# Exploring an antibody interface with SinR

The target was the HTH-type transcriptional regulator SinR from Bacillota, possibly a single domain of it: MNDISKIVGDRIRILRSEKGLSQEELADKAGIDPSHLGRLERGERNPSLISLDKIIKALGLTFEDLFKYIQPSNMETDSTTMSLIINKLNTLSLDDQKLILNVIDTMFQLMKHKA

The starting antibody Fv, with each chain numbered sequentially, was: VH: QVQLVQSGAEVKKPGASVKVSCKASGYTFTNSGIHWVRQAPGQGLEWMGRIFPGSDKTKYAPRLQDRVTMTRDTSTSTVYMELSSLRSEDTAVYYCARNDNKTEMYYWGQGTTVTVSS VL: DVVMTQSPLSLPVTLGQPASISCKSSQSLEDDDGDNSLHWFQQRPGQSPRRLIYKGSDRVSGVPDRFSGSGSGTDFTLKISRVEAEDVGVYYCMQYLEGSETFGQGTRLEIK

All structures and outcomes below were computed with a model, and none was measured.

## 1. Heavy G33S with light D31G, D32S and L97I

Together, these four changes were expected to reduce affinity greatly. In the starting design, the backbone of heavy G33 hydrogen-bonded to target E24, and light D31 bonded to target H36. Light D32 formed a salt bridge with target K54 and contacted target S48 and I50, while light L97 only grazed the surface.

The variant could not be placed reliably on the target. Removing two acidic side chains from CDR-L1 may have hurt, but no single change could be blamed. The starting design remained the incumbent.

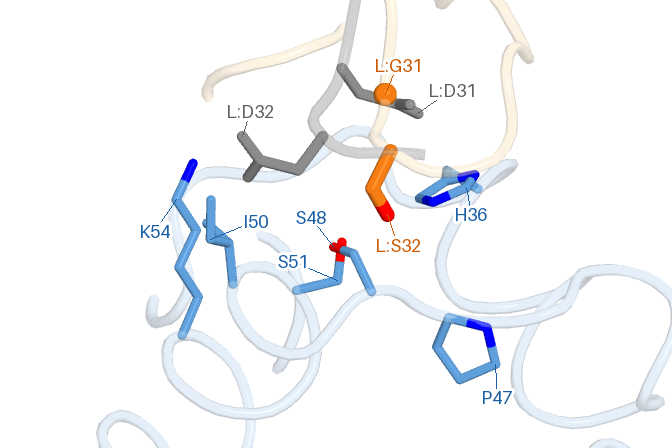
Light D32S and D31G are laid onto the earlier pose, with old side chains in gray, new ones in orange, and target H36, P47, S48, I50, S51 and K54 in blue. Here and below, any dashes link polar atoms that lie close in one sampled model; a bond that most other predictions lack is treated as absent in the text.

## 2. Heavy F52K and K102W with light H39F and K55W

The predicted effect of this combination was strongly negative. Heavy F52 had rested against target E24, E25 and D28, and heavy K102 had brushed target R42. Light H39 had hydrogen-bonded to target D33, while light K55 lay against target R39 despite their shared charge.

No dependable complex emerged. Phenylalanine cannot replace histidine's hydrogen bond, and two tryptophans add considerable bulk, but these possible causes were not separated.

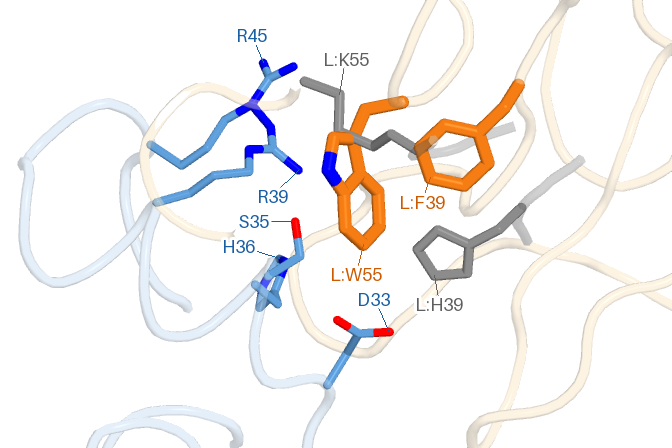
Light K55W and H39F appear with target D33, S35, H36, R39 and R45.

## 3. Light D33V, Y54D, Y96K and G99K

This set was expected to reduce affinity sharply. Light D33 had been a polar hub, hydrogen-bonding to target H36, S48 and S51. Light Y96 had bonded to target E24 and leaned on target P34, whereas light Y54 and G99 made only marginal contact.

The model found no convincing arrangement. Valine's side chain cannot form hydrogen bonds, which made light D33V one plausible contributor among the four.

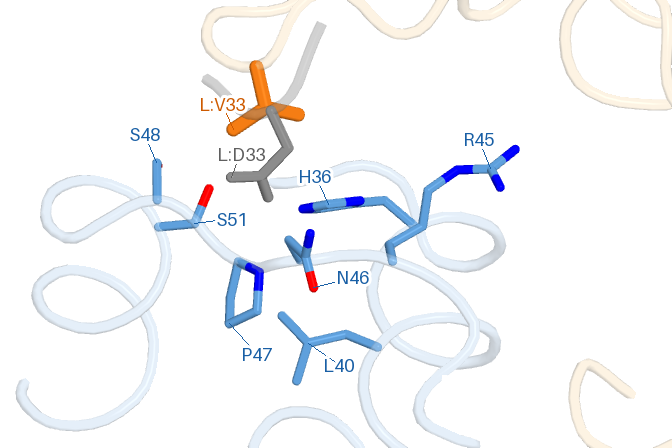
Light D33V is shown with target H36, R45, P47, S48 and S51.

## 4. Light D33N

On its own, light D33N had a large negative predicted effect. Asparagine is nearly the same shape as aspartate, yet the variant had no reliable placement.

The change removed a negative charge and replaced an oxygen that accepts hydrogen bonds with a group that donates them. The network around target H36, S48 and S51 therefore probably needed the carboxylate itself.

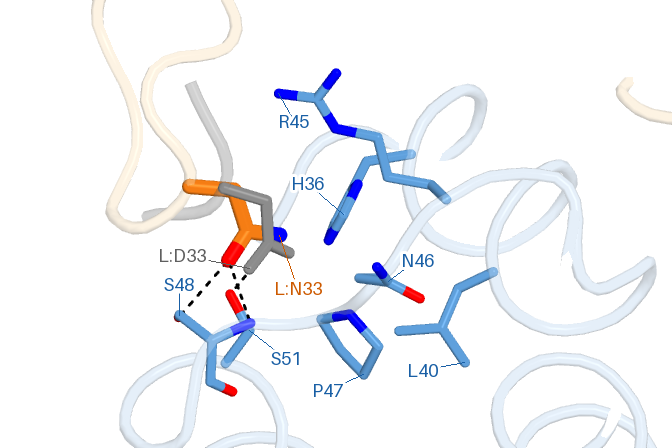
Light D33N is drawn among target H36, R45, P47, S48 and S51.

## 5. Heavy N101Q

Heavy N101Q, in CDR-H3, was expected to enhance affinity. The asparagine had sat against target P34 and S35 and bonded to the S35 backbone. Glutamine gave up the S35 contacts and reached target Q23, while keeping the contact with target P34 and a backbone hydrogen bond to target R42.

One extra methylene may have let the same amide fit this patch more comfortably. The change was carried forward in the new incumbent.

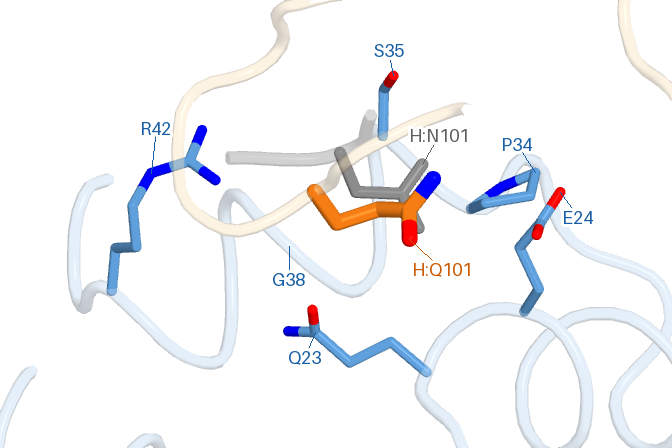
Heavy N101Q appears with target Q23, P34, S35 and R42.

## 6. Heavy N99L

For heavy N99L, the predicted effect was strongly negative. This CDR-H3 asparagine had only skimmed target E24, and leucine settled against target P34, a reasonable nonpolar partner.

Elsewhere, light Y54 gained contacts with target R39, and light Y96 with target D33. However, heavy E104 lost its hydrogen bond to target S35, and light D33 lost its hold on target H36. The wider rearrangement may have outweighed the local gain in this setting, and the incumbent stayed.

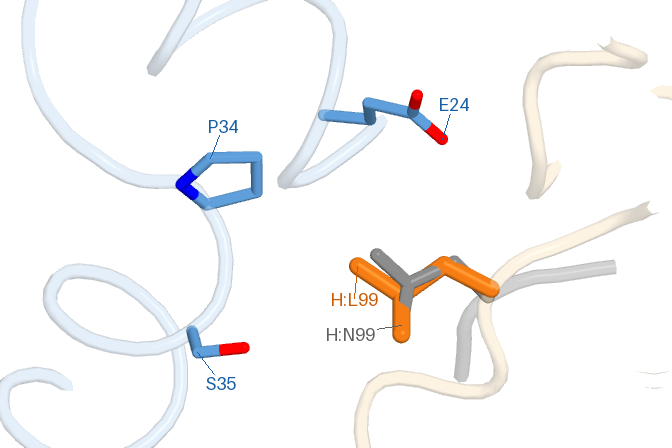
Heavy N99L is shown beside target E24, P34 and S35.

## 7. Heavy F52L

Heavy F52L, in CDR-H2, was expected to reduce affinity. Leucine touched the same target residues as phenylalanine: E24, E25 and D28. Heavy S55 gained contacts with target E25, and heavy K57 formed a salt bridge with target D28, but light S37 and H39 lost contacts with target D33.

A flat aromatic ring may have covered this helix face better than a smaller, branched side chain.

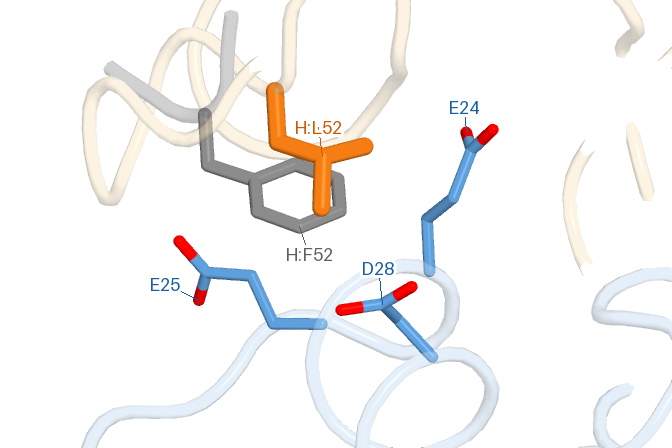
Heavy F52L is drawn with target E24, E25 and D28.

## 8. Light Y54S

The framework change light Y54S left predicted affinity about the same. Tyrosine had lain at the fringe of target R39, R42 and E44, and serine was similarly peripheral to target S35 and R39.

Heavy E104 lost its bond to target S35, and light D35 its salt bridge to target R39, without evident cost. The ring apparently contributed little in this arrangement, and the incumbent kept its tyrosine.

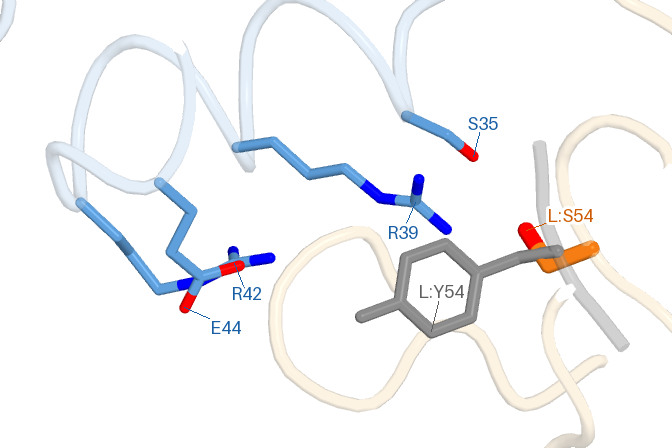
Light Y54S appears with target S35, R39, R42 and E44.

## 9. Heavy F52R

Heavy F52R was expected to reduce affinity substantially. Arginine formed salt bridges with target E24 and D28, as its charge would suggest, but no longer lay against target E25.

Hydrogen bonds also vanished between heavy H35 and target E24, heavy E104 and target S35, and light D31 and target H36. Arginine may have competed with heavy H35 and disturbed the fit. Together with the leucine result, this suggested that the ring's shape mattered more than complementary charge.

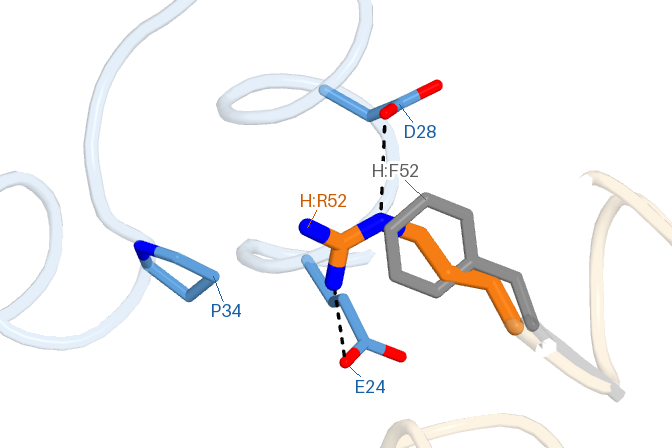
Heavy F52R is shown with target E24, D28 and P34, with the old binder laid onto the new pose.

## 10. Light D31T

The predicted effect of light D31T was negative. Aspartate had pressed against target H36 and hydrogen-bonded to it, whereas threonine scarcely reached it. Light D33 gained a backbone bond to target R45, and light K55 stopped resting on target R39.

A neutral, branched side chain probably suited the histidine less well than a carboxylate did.

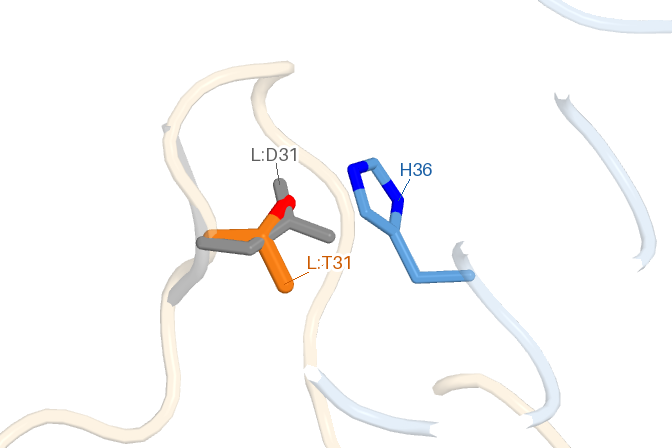
Light D31T is drawn beside target H36.

## 11. Light D35E

Light D35E was expected to leave affinity essentially unchanged. In the incumbent, aspartate formed salt bridges with target R39 and R45. Glutamate kept both, lay against those arginines and added a hydrogen bond to target H36.

The shared charge may have been what counted, with the extra contacts offset by the cost of ordering a longer side chain. The change was not kept.

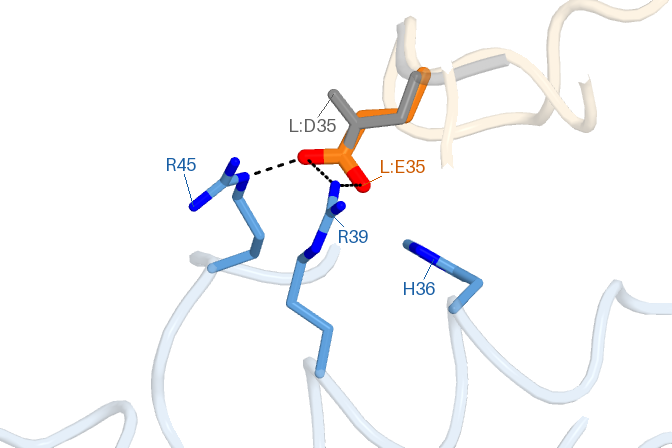
Light D35E appears with target H36, R39 and R45.

## 12. Heavy T30I, S32Y and H35Y with light Y54R

These changes had a strongly negative predicted effect. Heavy T30 and S32 had sat at the edge of the interface near target S22, and heavy H35 had hydrogen-bonded to target E24. Light Y54 had bordered target R39 and R42.

The variant yielded no trustworthy complex. Tyrosines could have crowded CDR-H1, or the new arginine could have repelled the target's arginines, but neither explanation was isolated.

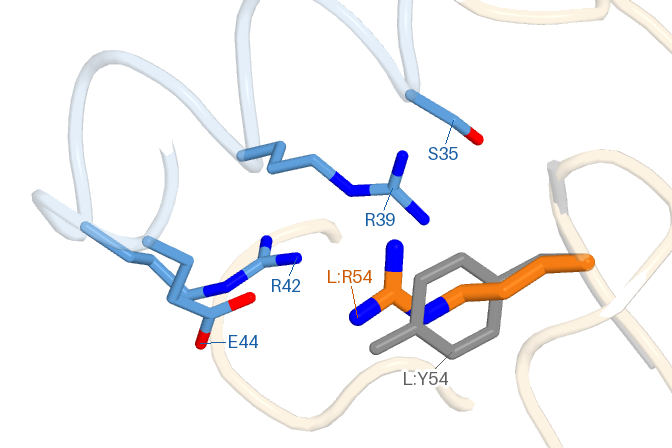
Light Y54R is laid onto the earlier pose beside target S35, R39, R42 and E44.

## 13. Light Y54K

By itself, light Y54K was expected to reduce affinity greatly. Although the tyrosine had made only faint contact, the lysine variant could not be positioned with confidence.

Because serine had been tolerated, loss of the ring was an unlikely cause. Positive charge near target R39 and R42 was a better explanation, and was also consistent with the variant containing light Y54R.

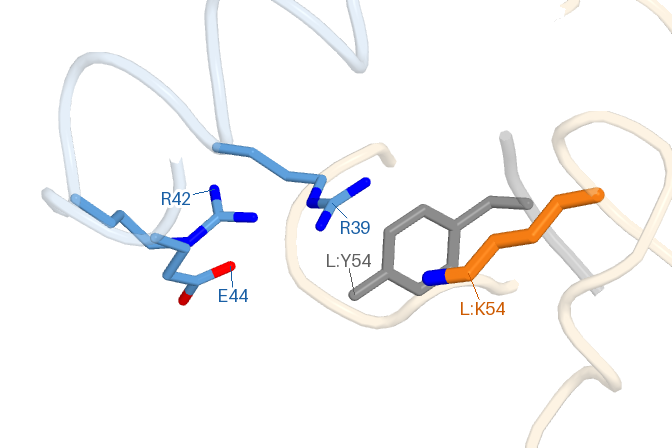
Light Y54K is shown with target R39, R42 and E44.

## 14. Heavy K57D and N99L with light G56A and E98Q

This combination was expected to enhance affinity, and it became the incumbent. Heavy N99L again traded a faint contact with target E24 for packing against target P34. Heavy K57 had lacked a steady partner, and its replacement sat near the like-charged target D28. Light position 56 had no steady contact before or after, and light E98Q gave up a slight one with target D28.

Heavy Q101 gained hydrogen bonds to target Q23 and the P34 backbone, and heavy S55 added a backbone bond to target E25. Bonds were lost between heavy Q101 and target R42, heavy E104 and target S35, and light D31 and target H36.

These contacts did not clearly explain the gain. Heavy N99L alone had been strongly unfavorable, so its companions evidently mattered, but none could be credited individually.

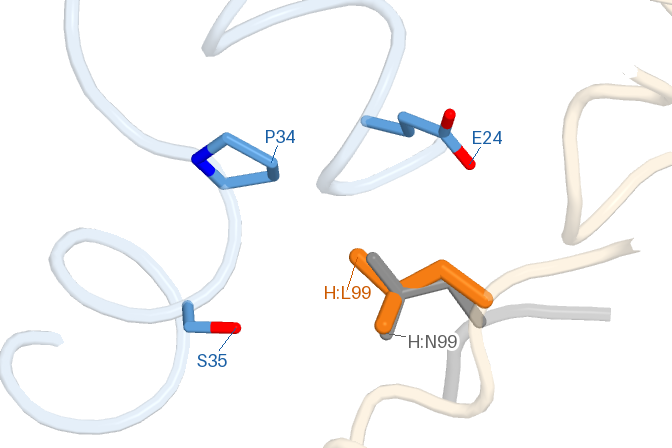
Heavy N99L is drawn with target E24, P34 and S35.

## The resulting design

The best design came from variant 14 and carried heavy K57D, N99L and N101Q with light G56A and E98Q: VH: QVQLVQSGAEVKKPGASVKVSCKASGYTFTNSGIHWVRQAPGQGLEWMGRIFPGSDDTKYAPRLQDRVTMTRDTSTSTVYMELSSLRSEDTAVYYCARLDQKTEMYYWGQGTTVTVSS VL: DVVMTQSPLSLPVTLGQPASISCKSSQSLEDDDGDNSLHWFQQRPGQSPRRLIYKASDRVSGVPDRFSGSGSGTDFTLKISRVEAEDVGVYYCMQYLQGSETFGQGTRLEIK

Its predicted affinity was far better than that of the start, and its interface was modelled with moderate confidence. The light chain's contacts had shifted considerably. Light D31 and D32 both paired with target K54, light D58 paired with target R45, and light Y54 now lay against target D33, S35, H36 and R39.

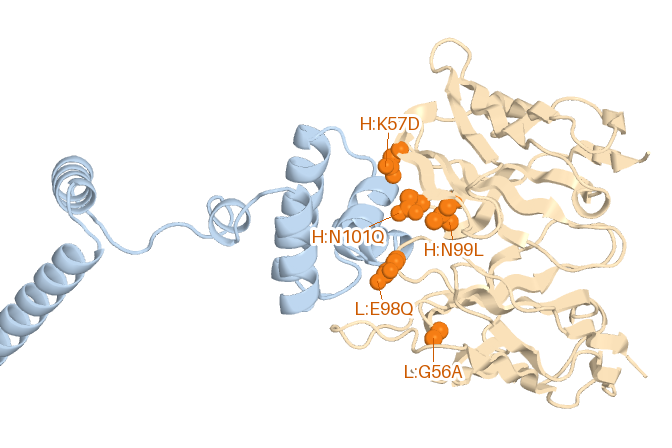
The whole final complex shows the target in pale blue, the binder in pale orange, and side chains that differ from the start as orange spheres.

## What the predictions favored

At the target's acidic helix face (E24, E25 and D28), the predictions favored an aromatic ring at heavy 52, supported by hydrogen bonds from heavy G33, H35 and S55 and a salt bridge from heavy R50. Near target Q23 and P34, they favored glutamine at heavy 101. Leucine at heavy 99 was favorable only as part of its combination.

Around target H36, S48, S51 and K54, they favored an acidic CDR-L1, with aspartate at light 31 and especially light 33. Either acid served at light 35.

The changes to avoid were neutralizing light D31 or D33, replacing heavy F52 with leucine or arginine, and putting positive charge at light 54, beside the target's arginines.